Designing a minibinder against a DUF4439 domain-containing protein

The target, a DUF4439 domain-containing protein from Actinomycetota: MTVTDALTAAIRAEDAAIFTYGVLTAFTRNDVRSQVAVDIAAHRVLRRSLAESLTKAGGQVPTPAAGYRLPQQVTDVRSAGSAAVRAEEDAATAYRALVEQAESDQLRQTGVEGLTDSAVRAAYWRGVAGISPTVVAVPGDPRIK

The starting minibinder, 63 residues long: MELTKEEAIELAKKIQKEAEEKGLAMAILVIKDLKTGKYAVYGVDKDGKVYNDLSDVPEFELV

Predicted complex (target, then binder):
Amino acid sequence: MTVTDALTAAIRAEDAAIFTYGVLTAFTRNDVRSQVAVDIAAHRVLRRSLAESLTKAGGQVPTPAAGYRLPQQVTDVRSAGSAAVRAEEDAATAYRALVEQAESDQLRQTGVEGLTDSAVRAAYWRGVAGISPTVVAVPGDPRIK
Amino acid sequence: MELTKEEAIELAKKIQKEAEEKGLAMAILVIKDLKTGKYAVYGVDKDGKVYNDLSDVPEFELV
């Protein structure tokens, strides 16, 4: 895996997360809805940063897919939480790979920020979904399923 | 902190349990400091660093 492959995968994970949170907006209320707004904004900011890094590395920024497969049909706040968890876990996996491929301190820091941000959001949404434990060690490890 | 790999993983699990009991949403990383060959645990929540400080370890490997 090259650094441009890792950046591309992270951008794709961010686009999947943005799509997922867009779906969640319809199924969340009050305090949880404000968290959806915060999380989608954070994903958009990080997607922009990754796209800039990929362009500087000579790569081509992928366009978002027409749609993304969710882990289950989102019909309520608990299934909304489960979808957010999956999106954040996939992002964490992509960011962990980016950290492993990073050729500069700046890119390594971007990867760690993305990894830790996604792990924190995953812990929050696990709580919403009723999944225990909410905090997991070693986030983004693809060998842990 | 100057930990072995096994000590760092055990500490990360302890921090995970404490975070769960307190209802905290946090990220917990185990890292290998490539300059010293030793391991540390790093914890972050939505507001910043909660456990340890990774800013002094520019070269590391995730465990």
């Amino acid at each position: 895996m090259t650094v441009t492959d890792a950046l591309t995968a992270a951008i794709r994970a961010e686009d999947a997360a943005i799509f997922t949170y867009g779906v969640l907006t319809a199924f969340t209320r009050n305090d949880v809805r404000s968290q959806v707004a915060v999380d989608i904004a954070a994903h958009r900011v990080l997607r922009r940063s990754l796209a800039e890094s990929l362009t500087k590395a000579g790569g081509q920024v992928p366009t978002p897919a027409a749609g993304y497969r969710l882990p289950q049909q989102v019909t309520d706040v608990r299934s909304a939480g489960s979808a957010a968890v999956r999106a954040e876990e996939d992002a964490a996996t992509a960011y962990r790979a980016l950290v492993e491929q990073a050729e500069s301190d700046q890119l390594r820091q971007t990867g760690v920020e993305g990894l830790t941000d996604s792990a924190v959001r995953a812990a929050y949404w696990r709580g919403v979904a009723g999944i225990s434990p909410t905090v997991v060690a070693v986030p983004g490890d693809p060998r842990i399923k | 902190m100057e930990l072995t790999k096994e000590e760092a993983i055990e500490l990360a699990k302890k921090i995970q349990k404490e975070a769960e009991e307190k209802g905290l949403a946090m990220a917990i990383l185990v890292i290998k400091d490539l300059k010293t060959g030793k391991y540390a645990v790093y914890g972050v929540d939505k507001d910043g660093k909660v456990y340890n400080d990774l800013s002094d370890v520019p070269e590391f490997e995730l465990v």

The site has two parts. One is a helical face, running from target R96, V99 and R108 through V112, L115 and T116 to A123 and Y124. The starting binder covers it with the strand residues A25, A27, L29, V44, F60 and L62. The other is a target loop, roughly S132 to P139, rich in valine and proline. It meets binder Q16, A19 and E20 on the first helix, and M26, I28 and L29 on the first strand.

All structures here are computed, and every change in binding is judged from those predictions rather than measured at the bench. Each design is built on the best one so far, called the template, and compared with it.

1. A25L/F60W improves predicted binding. On the binder's first strand, L25 lies against target A123 and Y124 as the alanine did, but offers more nonpolar surface. On the fourth strand, W60 keeps the phenylalanine's contacts with target R108 and V112 and also reaches V99. Elsewhere, binder Q16 gains a hydrogen bond to the backbone of target A137, and binder I28 settles against that same residue. Hydrogen bonds from binder E20 to target T134 and from the binder's P58 backbone to target R108 are lost. Fuller packing at both ends of the helical face probably outweighs those losses, though this design cannot divide the credit between the mutations. Both go into the template.

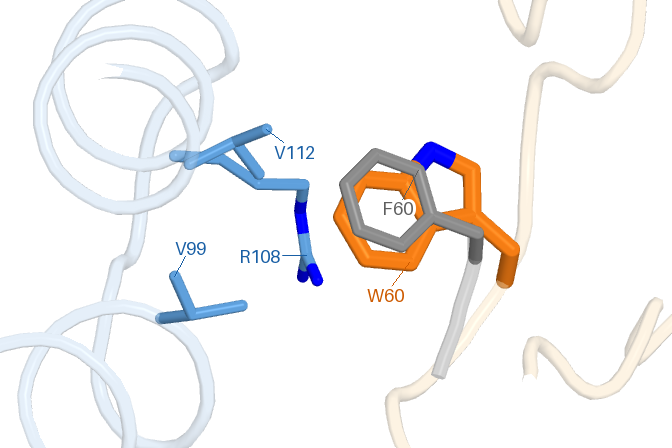
F60W beside target V99, R108 and V112, with the old side chain in gray, the new one in orange and target residues in blue. These views use one predicted model apiece and draw its polar contacts as dashes; the text counts only contacts that most of the models share.

2. With E20T, predicted binding is improved. In the template, this glutamate on the binder's first helix touches target P133 and hydrogen-bonds to S132. Threonine keeps the proline contact and bonds instead to target T134 and to the backbone of T134 and V135. Binder Q16 and M26 also pick up contacts with target P133 and V135, respectively, while a backbone bond between binder I28 and target V138 drops out. A short side chain with a hydroxyl seems to suit this loop better than a long, charged one, perhaps by letting the helix sit closer. E20T is carried forward.

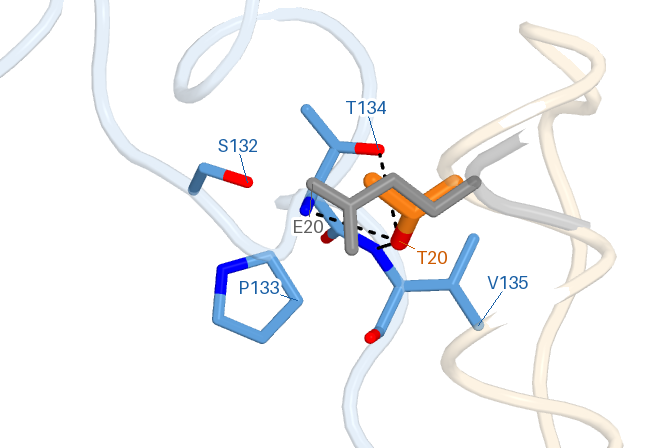
E20T with target S132, P133, T134 and V135.

3. D45L leaves predicted binding essentially unchanged. The aspartate, on the binder's second strand, only grazes target V120, and the leucine finds no consistent partner, although neighboring binder K46 now rests against V120. Position 45 appears too peripheral for an added hydrophobic side chain to be usefully buried. The template keeps D45.

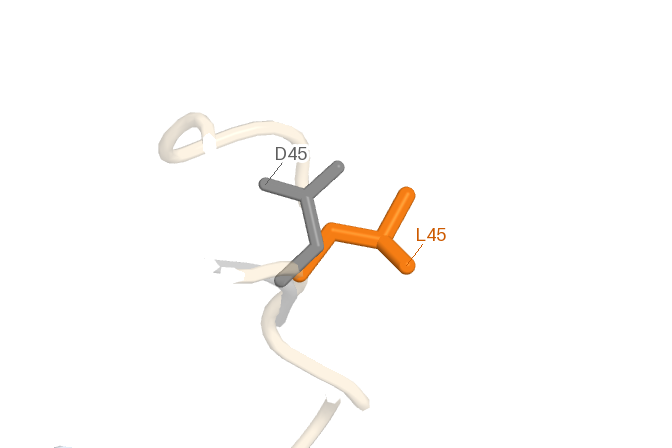
D45L on the binder, with no target residue near enough to be drawn.

4. Q16L/L62F sharply reduces predicted binding. In the template, binder Q16 lies along target P133, V135, V136 and A137 and hydrogen-bonds to the A137 backbone, while binder L62 sits against target R96, V99 and L115. The mutant cannot be placed reliably on the target, so there are no new contacts to interpret. Leucine lacks the glutamine's amide, and phenylalanine might be too bulky at 62, but this pair alone cannot tell us which matters. Neither is kept.

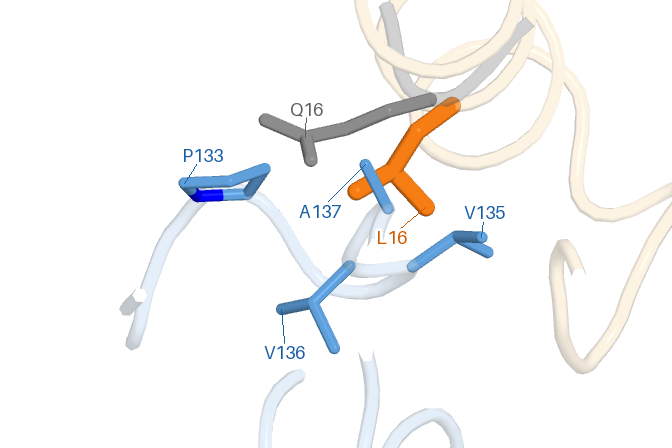
Q16L laid onto the template's pose, beside target P133, V135, V136 and A137.

5. For W60Y, predicted binding is greatly reduced. The binder's tryptophan nestles among target V99, R108 and V112, with its backbone hydrogen-bonded to R108. With tyrosine, the binder shifts on the target and residue 60 has no lasting contact. A smaller ring tipped with a hydroxyl probably makes a poorer match for a patch formed by two valines and the long arm of an arginine. W60 stays.

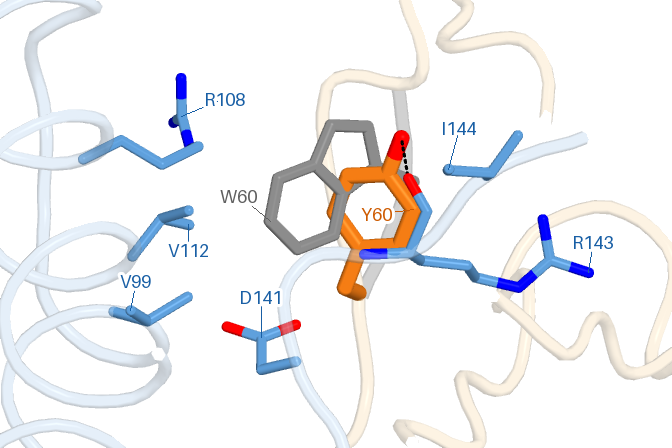
W60Y with target V99, R108, V112, D141, R143 and I144.

6. Q16L on its own reduces predicted binding by a wide margin. The model offers no trustworthy arrangement to replace the one in which the glutamine lies along the target loop. This mutation is therefore enough to account for the loss in design 4, and the effect of L62F remains unknown. Leucine may look like a natural partner for proline and valines, but its side chain cannot bond to the target's A137 backbone, which is a likely reason for the drop. The template stands.

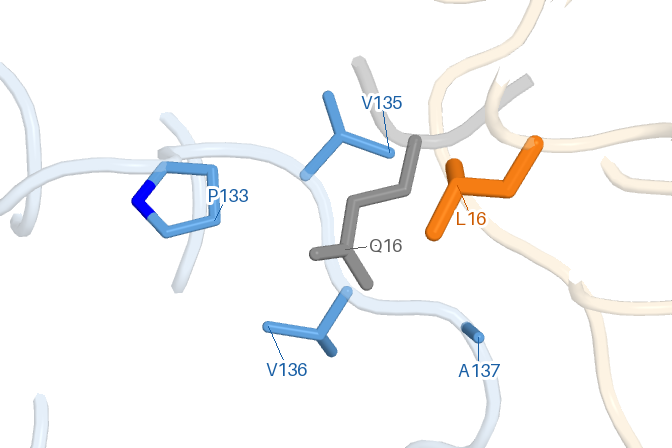
Q16L next to target P133, V135, V136 and A137.

7. W60Q leaves predicted binding much reduced. The complex becomes too uncertain to say where the glutamine goes. A flexible, polar side chain offers little of the broad surface that tryptophan lays against target V99, R108 and V112, so lost packing is a reasonable explanation. The mutation is dropped.

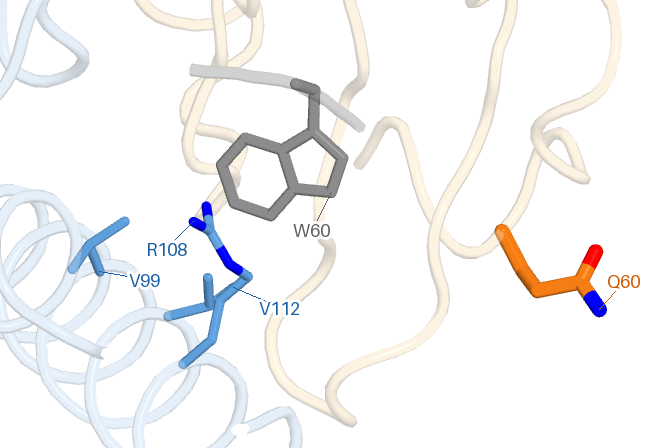
W60Q overlaid on the template's pose, with target V99, R108 and V112.

8. W60F restores the starting residue, and predicted binding is strongly reduced. No dependable binding mode emerges, even though phenylalanine touched target R108 and V112 in the starting design. The reversion shows that W60 matters in the current template, without settling what L25 adds. It also suggests that polarity is not the whole problem with tyrosine and glutamine: all three replacements lack the large indole ring that reaches target V99. The template retains tryptophan.

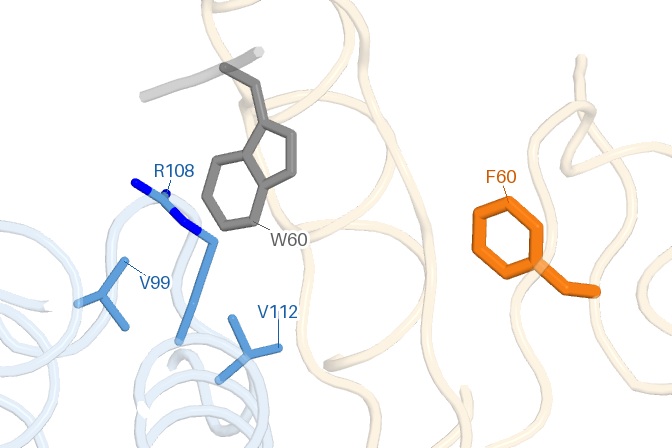
W60F placed on the template's pose, near target V99, R108 and V112.

9. A27T brings a large reduction in predicted binding. Binder A27, in the first strand, points its methyl group at target T116, close to where the helical face meets the loop. The mutant's position on the target is unresolved, so the cause has to be inferred. Threonine branches right next to the backbone, and there may simply be no room for it. Alanine stays.

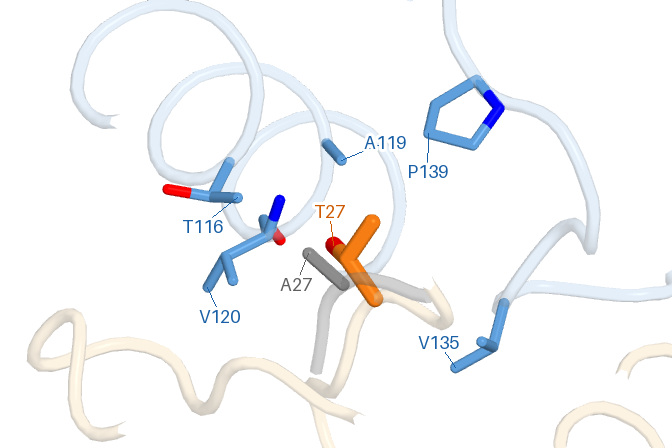
A27T laid onto the template's pose, among target T116, A119, V120, V135 and P139.

10. With A40K, predicted binding is improved. Position 40 is on the binder's second strand, and neither alanine nor lysine makes a persistent contact with the target. The contacts do not explain this gain. An effect on the binder's own fold or surface charge is possible, but speculative. K40 joins T20, L25 and W60 in the template.

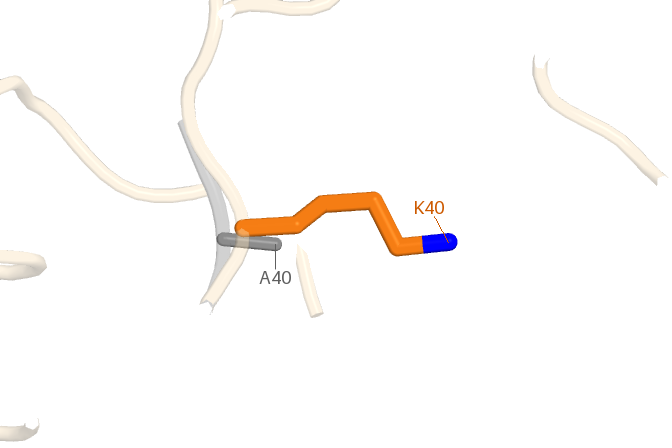
A40K on the binder, with no target residue close enough to show.

11. A27F severely reduces predicted binding. In place of the alanine's contact with target T116, the model finds no convincing way to dock the binder. Phenylalanine is nonpolar and threonine is polar, yet both fare badly at this position. Both are larger than alanine, which points to crowding against the target helix as the common cause. A27 is retained.

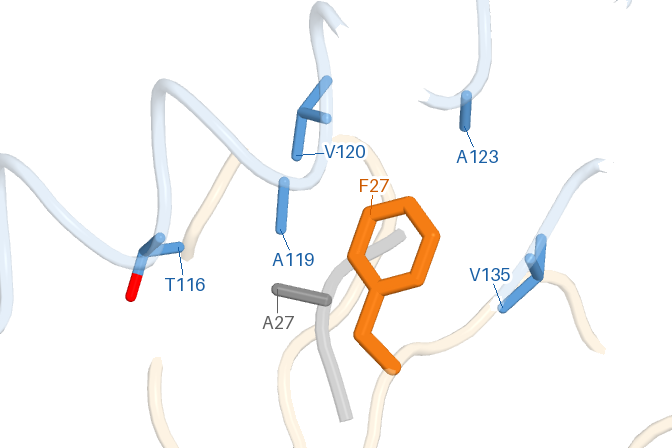
A27F with target T116, A119, V120, A123 and V135.

12. Q16L, now on the template carrying K40, again leaves predicted binding greatly reduced. Binder Q16 has the same loop contacts and the same bond to target A137 as before, and replacing it once more leaves the binder's placement uncertain. Whatever K40 contributes, it does not make up for the glutamine, which stays.

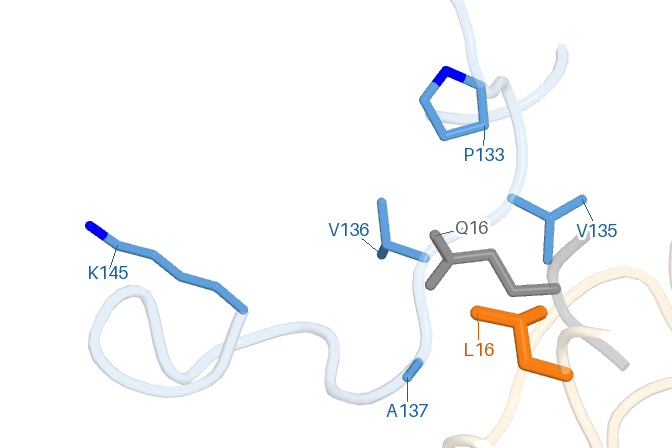
Q16L alongside target P133, V135, V136, A137 and K145.

13. After V44I, predicted binding is about the same. Both side chains reach from the binder's second strand to target T116, and the extra carbon finds no new partner. Binder position 27 faces the same threonine, but position 44 seems to have a little room to spare, with nothing gained by filling it. The template keeps valine.

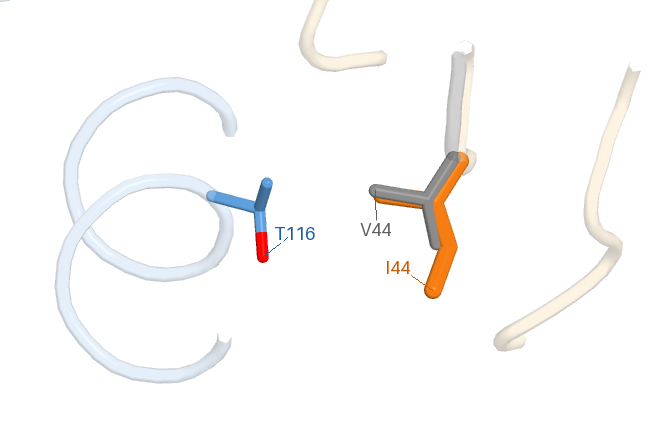
V44I against target T116.

14. Q16F reduces predicted binding steeply. The glutamine's fit along target P133, V135, V136 and A137 gives way to a complex too uncertain to read. Phenylalanine supplies more hydrophobic surface than leucine, but it likewise has no group to hydrogen-bond with the target backbone, and its ring may also crowd the loop. Both results fit a need for a slender side chain with a polar tip. The mutation is discarded.

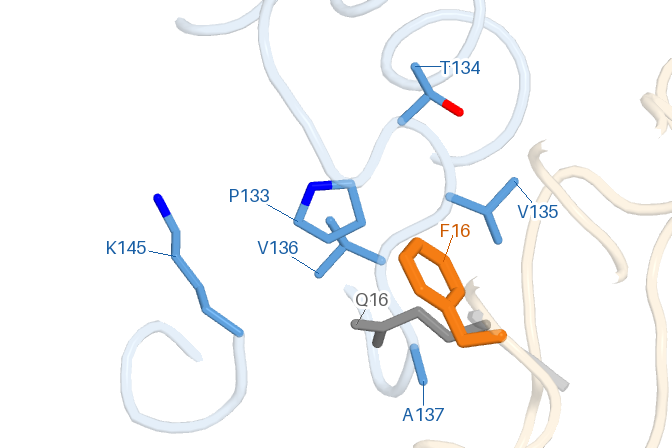
Q16F overlaid on the template's pose, beside target P133 through A137 and K145.

15. With I28T/L29V, predicted binding is heavily reduced. In the template's first strand, I28 rests on target V135 and A137, and its backbone bond to target V138 is present again. Binder L29 spans target L115, T116 and P139. In the mutant, T28 hydrogen-bonds to the target's A137 backbone but loses the isoleucine's packing and the V138 bond, while V29 still touches L115 and P139 but no longer reaches T116. Binder Q16 also moves its hydrogen bond from the backbone of target A137 to that of V135, and binder W60 loses its backbone bond to target R108. Shrinking these two central side chains appears to loosen the wider interface, though their separate effects are unknown. Neither is carried forward.

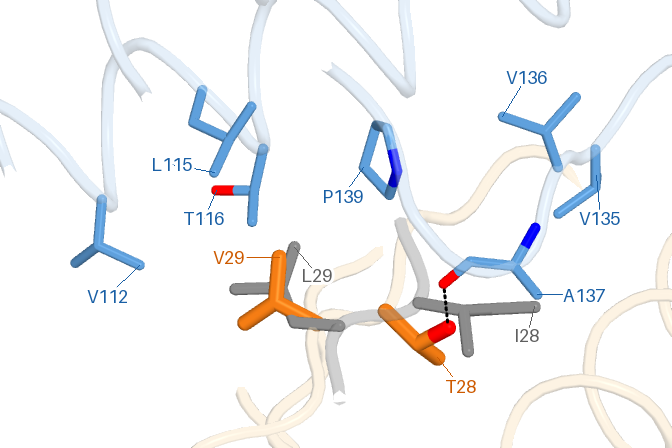
I28T/L29V with target V112, L115, T116, V135, V136, A137 and P139.

16. Q16Y/T20F gives greatly reduced predicted binding. In the template, both helix residues touch target P133 and bond to the loop's backbone, Q16 at target A137 and T20 at target T134 and V135. The double mutant yields no reliable complex. Phenylalanine has no hydroxyl, and tyrosine holds its own at the far end of a rigid ring, so lost hydrogen bonds and crowding are both plausible. Since other changes at 16 are damaging alone, T20F cannot be judged separately. The template stays as it is.

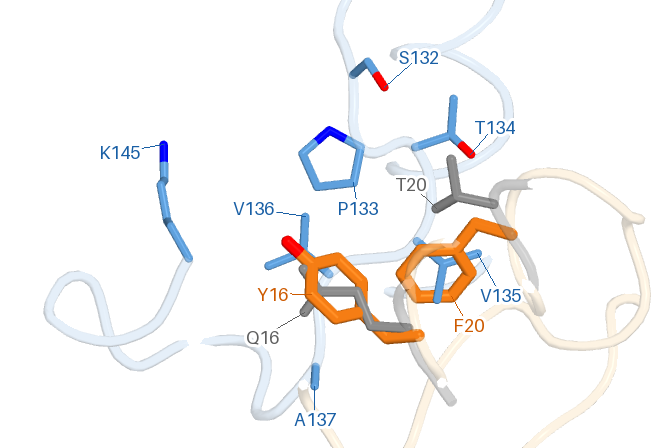
Q16Y/T20F laid onto the template's pose, with target S132 through A137 and K145.

The best design overall is design 10, which carries E20T/A25L/A40K/F60W. Its predicted binding is greatly improved over the start, and its interface is modelled with confidence.

Its sequence: MELTKEEAIELAKKIQKEATEKGLLMAILVIKDLKTGKYKVYGVDKDGKVYNDLSDVPEWELV

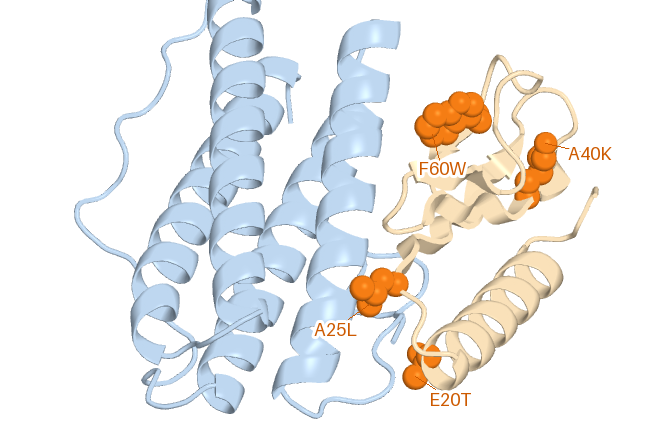
The whole final complex, with the target in pale blue, the binder in pale orange and the side chains changed by E20T/A25L/A40K/F60W as orange spheres.

So what does this target want from a binder? Along the target loop, the predictions favor polar side chains that can reach its backbone, despite its largely nonpolar sequence. That means glutamine at binder position 16, rather than leucine or an aromatic residue, and threonine rather than glutamate at 20. On the helical face they favor tryptophan at binder position 60, against target V99, R108 and V112, where phenylalanine, tyrosine and glutamine all fall far short.

Between those anchors, the predictions favor a small alanine at binder position 27, facing target T116, followed by the full-sized hydrophobic pair I28 and L29. Avoid enlarging the former or trimming the latter two together. Binder L25 and L62 cover the two ends of the helical face, although neither is tested alone, and K40 is favored for reasons the interface does not reveal. Extra hydrophobic bulk at binder positions 44 and 45 brings no predicted gain.